Design review of a nanobody against a DUF2188 domain-containing protein

The target is a DUF2188 domain-containing protein from Actinomycetes, or possibly one domain of it.

Target sequence: MSQPPVETYYENGKWKDKVEGKERAFKTFETKAEAQAAGRERAKELETEHIIKNMDGKISEKKSYGNDPRPPKGSRG

Starting nanobody, numbered sequentially along the chain: QVQLQESGGGLVQAGGSLRLSCAASGNIDSFDTVGWYRQAPGKEREFVAGIILRRIKLYADSVKGRFTISRDNAKNTVYLQMNSLKPEDTAVYYCAVQKDGDYRDASSYDYWGQGTQVTVSS

Here is the predicted structure of the unmutated complex.
């Protein structure tokens, strides 16, 4: 069963991280950079996607920390 | 359930160093933030340093470059190395853990230690 994604988003003047399907954020920060770092760490821990939204709620970035089939170019040697 | 006990406070001259320890009983890994707060007389408790999600270290601007937070998992202990101490660092220092929430919001922390006094003389 796959883990739900982690979202980094803006709400009520703060940047927040939550796991999709949960009602409350697990961390709240003053800056996007702080929230994005925490969301990335939780998404790595859960081996799931990290979805980053702008202040307007539009997705600006999605990253997968699960099984990624795209290897690095040539360097896998 | 977690119990926290600070130690390492005392009197020190400005420019000196102290290392605070926070010995924990119970599983602090289930908490997303382990942090240090301080409270000077007549002031609100303020965030000093924290470890978020066991990896991200954050510091208040007033202590960056002087204080270092670290953790010894085998001893279940969190440390605050305080260098280049100033009289304005004088406060009771508390360690605390937070399940989730804003790391700068003292009211959202779940367990607190008893505190250890740090006094920096000029």
């Amino acid at each position: 069963m796959s883990q739900p994604p982690v979202e980094t988003y803006y709400e009520n003047g703060k940047w927040k991280d939550k796991v999709e399907g949960k009602e409350r954020a697990f961390k709240t920060f003053e800056t996007k950079a702080e929230a994005q770092a925490a969301g990335r760490e939780r998404a790595k821990e859960l081996e799931t996607e990290h979805i980053i939204k702008n202040m307007d709620g539009k997705i600006s970035e999605k990253k997968s920390y699960g099984n990624d089939p795209r290897p690095p170019k040539g360097s896998r040697g | 359930q977690v119990q926290l006990q600070e130690s390492g406070g005392g009197l020190v001259q400005a420019g000196g160093s102290l290392r605070l320890s926070c010995a924990a009983s119970g599983n602090i890994d289930s908490f997303d933030t382990v942090g240090w707060y301080r409270q000077a007389p007549g002031k609100e408790r303020e965030f000093v340093a924290g470890i978020i999600l066991r990896r991200i270290k954050l510091y208040a601007d007033s202590v960056k470059g002087r204080f270092t937070i670290s953790r010894d998992n085998a001893k279940n202990t969190v440390y605050l190395q305080m260098n280049s101490l100033k009289p304005e660092d004088t406060a009771v220092y508390y360690c605390a853990v937070q399940k989730d929430g804003d790391y700068r919001d003292a009211s959202s922390y779940d367990y607190w230690g008893q505190g250890t006094q740090v006094t920096v003389s000029s």

Nothing here is measured: all structures and effects on binding are a model's predictions.

The first mutant makes two changes to the nanobody, I52P in CDR2 and D100N in CDR3. Neither old residue has a known partner, because the starting design cannot be placed reliably on the target. The pair is predicted to be harmful. Placement stays uncertain, so no contact explains why.

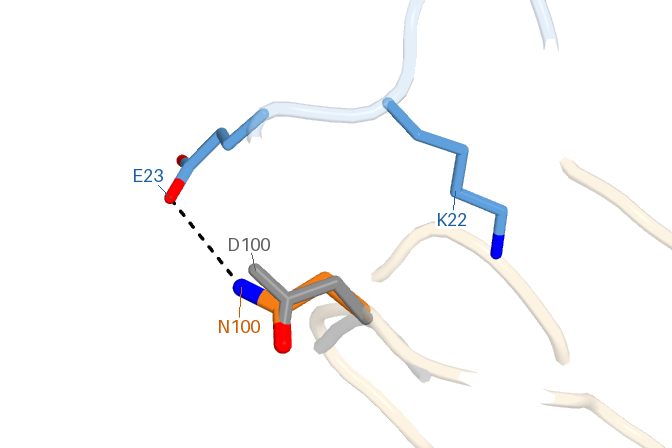
D100N near target K22 and E23, with the old binder laid onto the new pose, the old side chain gray, the new one orange and target residues blue. Here and below, any dashes link polar atoms that lie close in one sampled model; the text goes by what most predictions agree on, which may be fewer bonds.

Again from the start, Y103L and R104P replace two CDR3 neighbors with no assignable contacts. This is predicted to be damaging. No dependable pose emerges, and the loss of the aromatic ring cannot be separated from the arrival of a rigid proline.

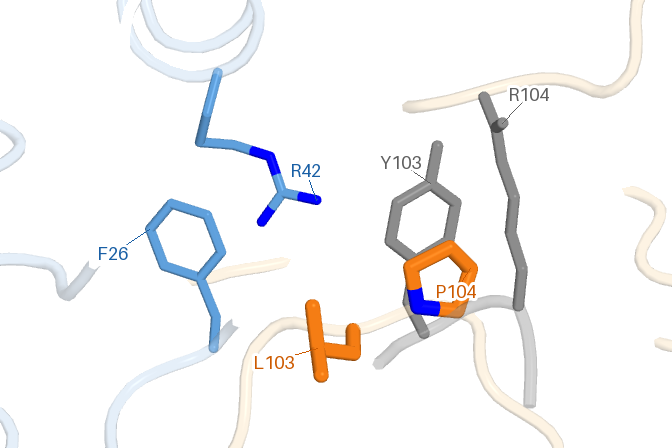
Y103L and R104P with target F26 and R42, the old binder overlaid on the new pose.

D32Y in CDR1 and L53Y in CDR2 put tyrosines in place of an acid and a leucine, whose partners are likewise unknown. The added rings are predicted to be harmful. The complex remains too uncertain to suggest a cause.

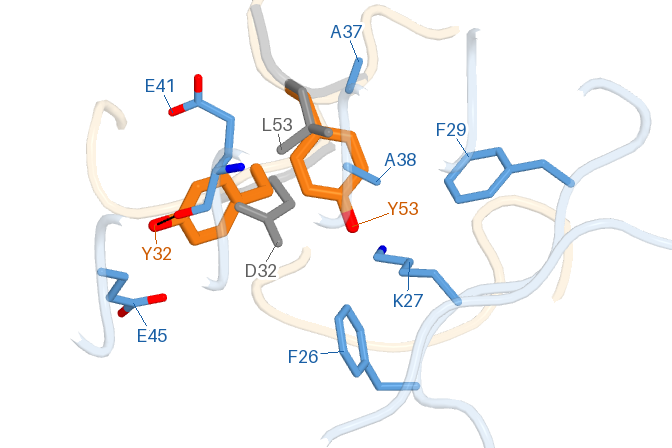
D32Y and L53Y with target residues including K27, F29, A38 and E41, the old binder overlaid on the new pose.

D32R and G101K add positive charge to CDR1 and CDR3 of the unplaced starting design. The combination is predicted to be damaging, and it yields no trustworthy geometry to interpret.

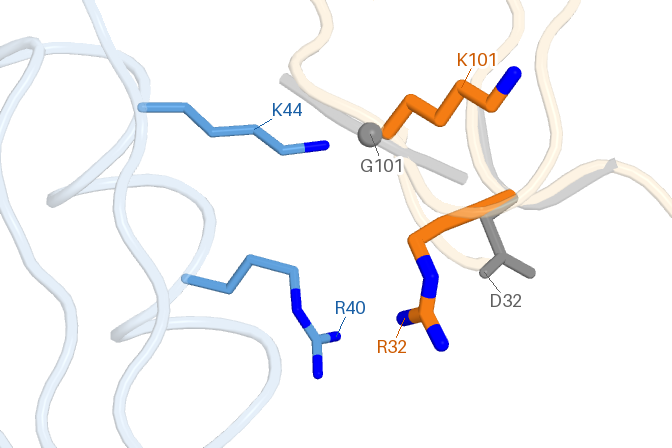
D32R and G101K with target R40 and K44, the old binder overlaid on the new pose.

L58K puts a charge in CDR2 while G101S gives the CDR3 glycine a small side chain, again with no earlier contacts to go on. Together they are predicted to be harmful. The pose is still unresolved, and the start remains the best design so far.

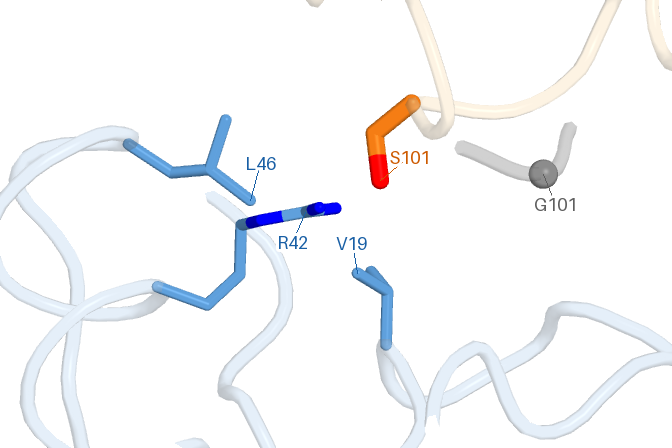
G101S with target V19, R42 and L46, the old binder overlaid on the new pose.

L53V and I56L reshape two hydrophobic CDR2 residues that have no defined partners. This mutant is predicted to be helpful, and both changes are carried forward. The nanobody now has a credible pose: its V53 rests against target K27, A38 and E41, and its L56 covers A37 and A38 on the target's helix. Those alanines offer a low, nonpolar surface that the new shapes may fit better, though neither change can be credited alone.

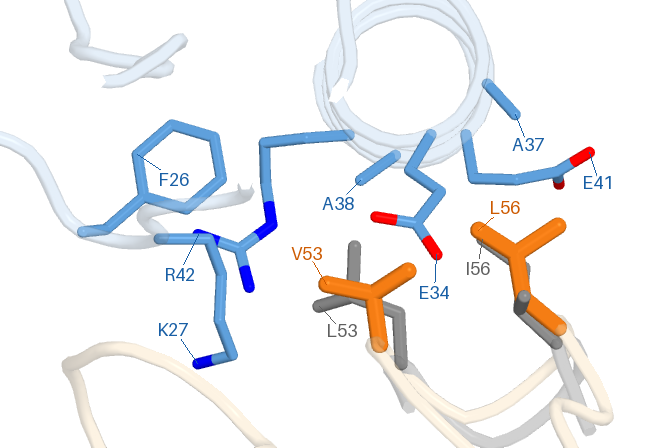
L53V and I56L among target residues including K27, A37, A38 and E41.

Building on that design, I52V shortens a side chain lying against target K27 and F29, and L58F enlarges one that only grazes target E34. The pair is predicted to be advantageous and becomes part of the best design so far. Binder V52 keeps the same partners and F58 settles against target E34, while binder Y103 stops packing there in this model. The broader ring may fill space that leucine leaves open, but its effect is not isolated.

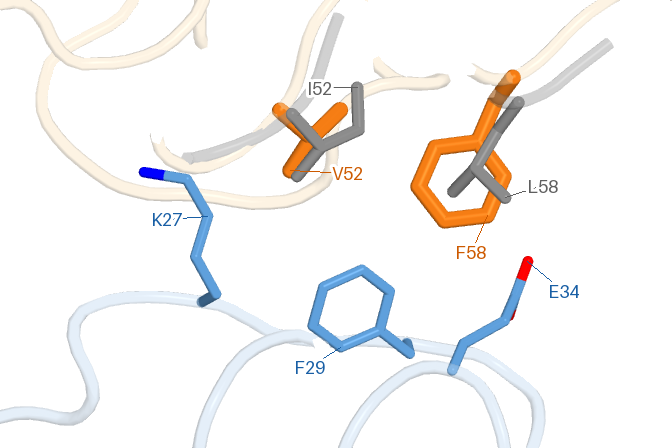
I52V and L58F beside target K27, F29 and E34.

T33V removes the hydroxyl from a CDR1 residue at the very edge of contact with target K27, and R54K replaces the CDR2 arginine that forms a salt bridge with target E45. Conservative as they look, they are predicted to be severely damaging and are dropped. Binder K54 keeps the bridge, while V33 packs against target K27 and Q98 gains a hydrogen bond to it. However, binder D32 loses its salt bridge to that lysine, V53 loses its packing there, and D100 comes away from target F26. These indirect losses may outweigh the gains.

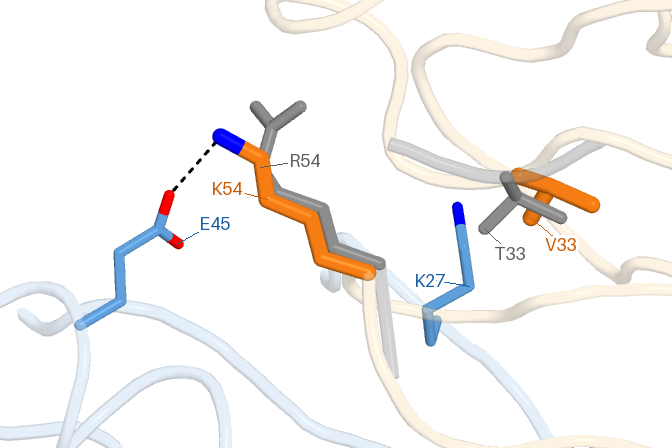
T33V and R54K with target K27 and E45.

D102E lengthens a CDR3 acid that lies against target T28, close to the like charge of target E30. This single change is predicted to be helpful and is kept. Binder E102 retains both neighbors and adds a salt bridge to target K14. The extra methylene probably lets the carboxylate reach the lysine, even though the nearby negative charge remains.

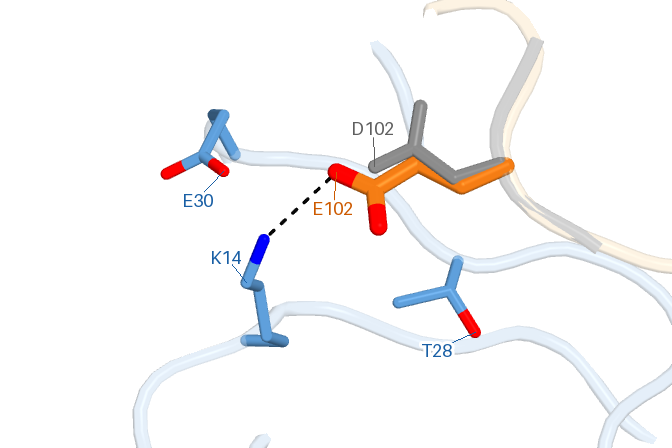
D102E with target K14, T28 and E30.

On the design carrying E102, F58I replaces the ring against target E34, and G101K replaces a glycine whose backbone hydrogen-bonds to the backbone of target F26 and T28. The result is predicted to be very harmful, and neither change is kept. The nanobody can no longer be placed with confidence. A side chain at 101 may obstruct the close pairing with the target's strand, although losing the ring could also matter.

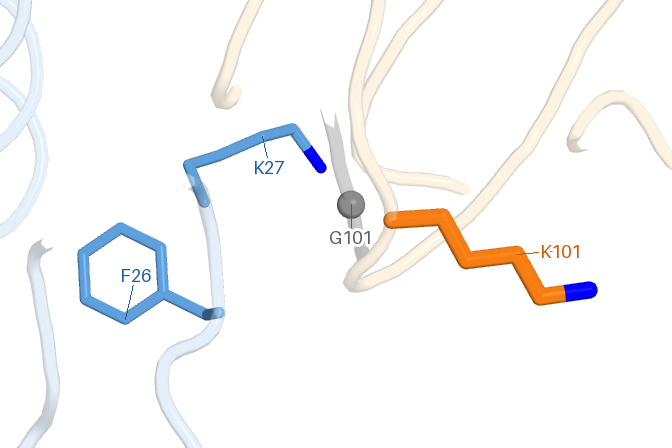
G101K near target F26 and K27.

D32S alters the binder's salt-bridge partner for target K27, and R55E reverses the charge of a CDR2 arginine that both packs and pairs with target E41. This mutant is predicted to be strongly damaging and is set aside. Binder S32 and T33 now hydrogen-bond to target K27, but V53 no longer packs against it, and E55 faces the like charge of target E41. Binder R54 shifts its salt bridge from target E45 to E41. The likely cost is poorer charge matching, which the rearrangement does not appear to repair.

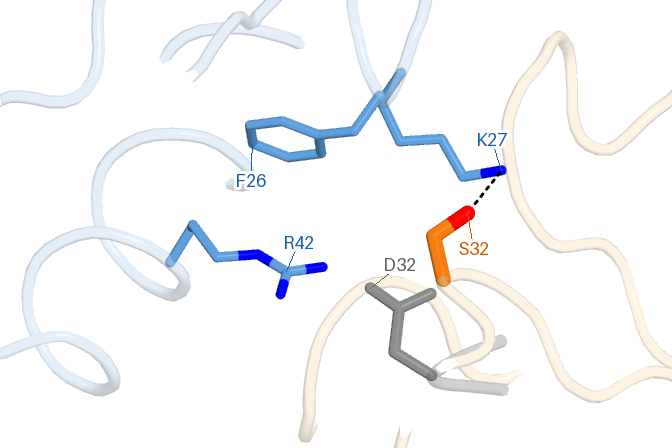
D32S with target F26, K27 and R42.

R55G removes the side chain paired with target E41, while G101L puts leucine where the binder's backbone meets target F26 and T28. The two are predicted to be very harmful, leaving the best design so far unchanged. No reliable pose remains. A lost salt bridge and crowding at the strand are both plausible causes.

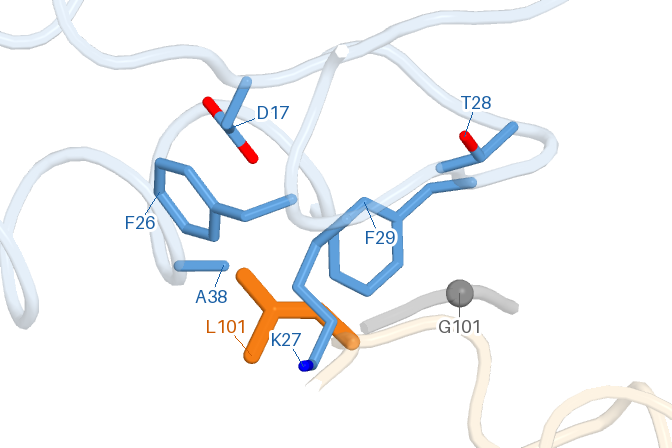
G101L with target residues including F26, K27 and T28, the mutant laid onto the earlier design's pose.

T33S trims the threonine that just brushes target K27, and R55V puts a short, neutral side chain in place of the arginine bridging to target E41. The prediction is that they are severely damaging, so they are discarded. Binder S33 hydrogen-bonds to target K27 and V55 still touches target E41, but the salt bridge is gone, as is binder V53's packing against the lysine. Either loss could contribute.

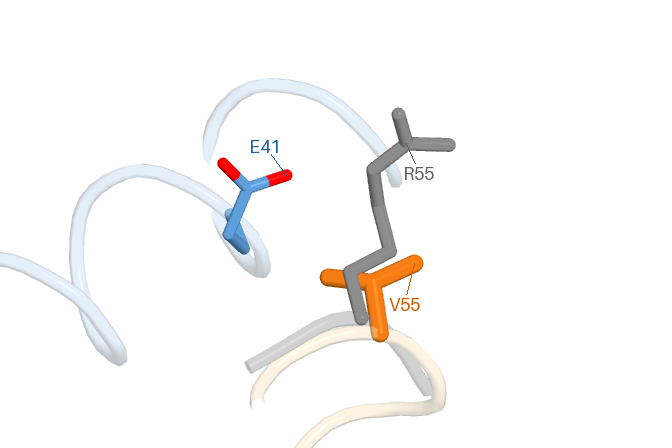
R55V beside target E41.

L56K, on its own, replaces the binder leucine lying across target A37, A38 and E41. It is predicted to be very harmful, and leucine stays. The pose becomes uncertain. Although lysine might in principle pair with target E41, the more likely reading is that this position needs to cover the alanines, where a charge would be costly to bury.

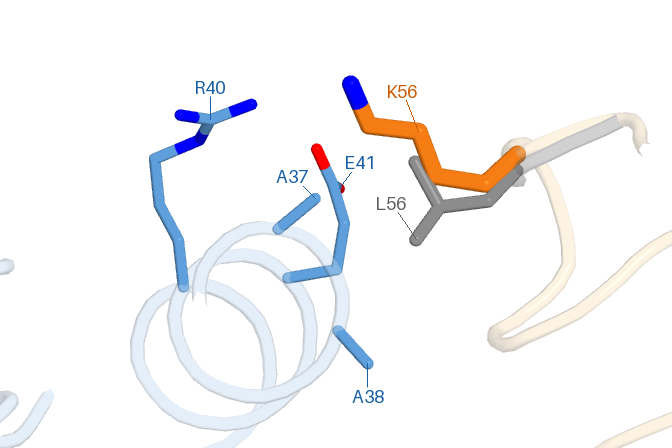
L56K with target A37, A38, R40 and E41, the mutant laid onto the earlier design's pose.

The next mutant combines L56K, over the same helix patch, with D100Y, which replaces a CDR3 aspartate resting on target F26. It is predicted to be strongly damaging and is not retained. Again there is no dependable pose. Tyrosine does not rescue the lysine, and since L56K alone is enough for a large predicted loss, little can be learned about position 100.

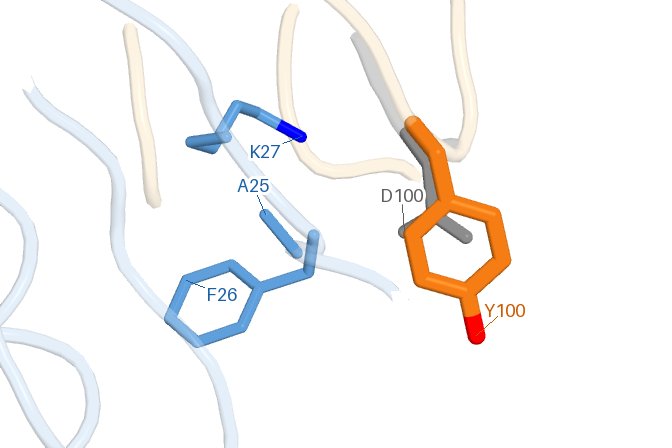
D100Y with target A25, F26 and K27, the mutant laid onto the earlier design's pose.

T33S is now made alone, removing a methyl group from a residue that scarcely reaches target K27. Even this small change is predicted to be very harmful, so threonine stays. Serine gains a hydrogen bond to that lysine, but the binder loses D32's salt bridge, V53's packing and K99's backbone hydrogen bond with it. The V53 contact disappears in every mutant that alters position 33, whether to serine or valine. This suggests that threonine's shape and hydroxyl together help position the surrounding loops.

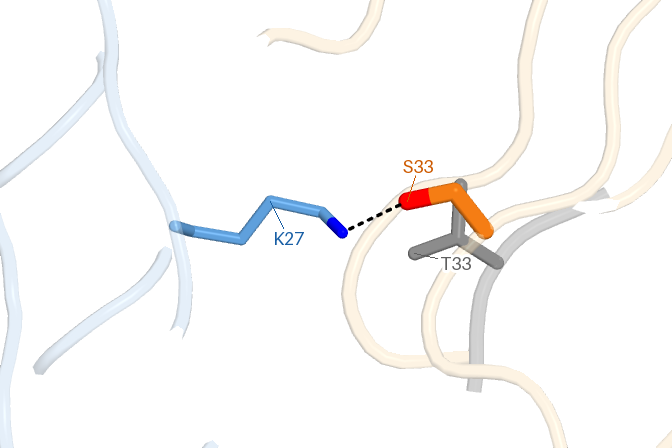
T33S beside target K27.

G101V and Y103I bring beta-branched side chains into CDR3. The glycine pairs with the backbone of target F26 and T28, and the tyrosine lies against target F29 and E34, hydrogen-bonding to the latter. The changes are predicted to be severely damaging and are dropped. With no credible pose, the cause is open: valine may disturb the strand pairing, and isoleucine cannot supply tyrosine's ring or hydroxyl.

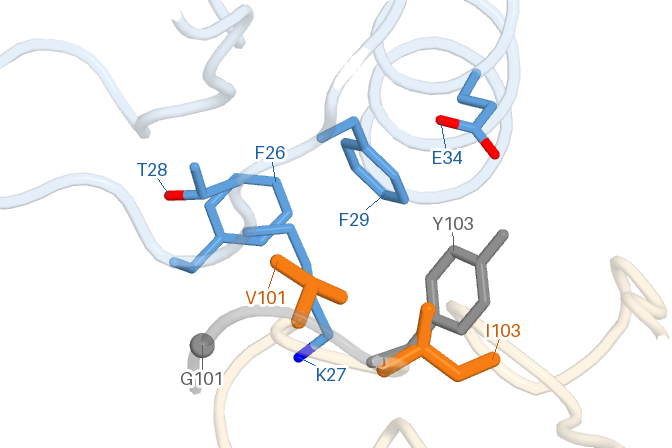
G101V and Y103I with target F26 through F29 and E34, the mutant laid onto the earlier design's pose.

The best design overall carries I52V, L53V, I56L, L58F and D102E. Relative to the start, this set is predicted to be highly advantageous, and the interface is modelled with confidence.

Final sequence: QVQLQESGGGLVQAGGSLRLSCAASGNIDSFDTVGWYRQAPGKEREFVAGIVVRRLKFYADSVKGRFTISRDNAKNTVYLQMNSLKPEDTAVYYCAVQKDGEYRDASSYDYWGQGTQVTVSS

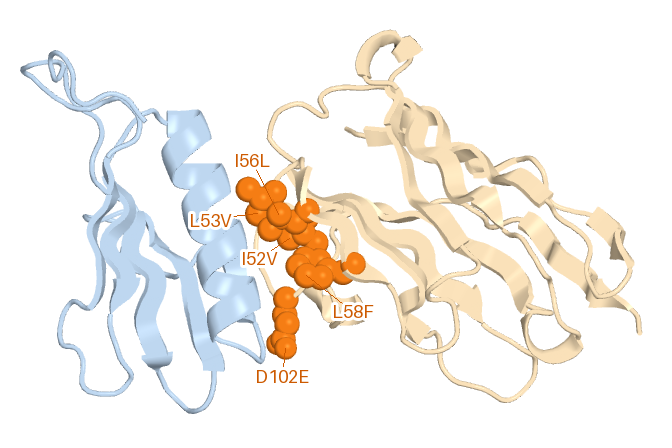
The whole final complex, with the target pale blue, the binder pale orange and the side chains that differ from the start as orange spheres.

The predictions favor a binder that pairs CDR3 with the target's strand from F26 to F29 and lays CDR2 across the neighboring helix. In CDR2, they favor compact hydrophobic residues at 52 and 53 around target K27, leucine at 56 over target A37 and A38, and an aromatic ring at 58 against target E34. Binder R54 and R55 supply positive partners for target E45 and E41, respectively.

In CDR3, the favored pattern is glycine at 101 for backbone pairing, glutamate at 102 to reach target K14, and tyrosine at 103 against target F29 and E34. Target K27 is where the loops converge, with a salt bridge from binder D32, hydrogen bonds from binder Q98 and K99, and apparent support from binder T33.

The clearest changes to avoid are L56K and T33S, each predicted to be very harmful alone. Adding a side chain at 101 or replacing binder D32, R55 or Y103 also looks risky, though those changes appear only in pairs. Throughout, the predictions favor preserving the contacts around target K27 over trading them for a new hydrogen bond.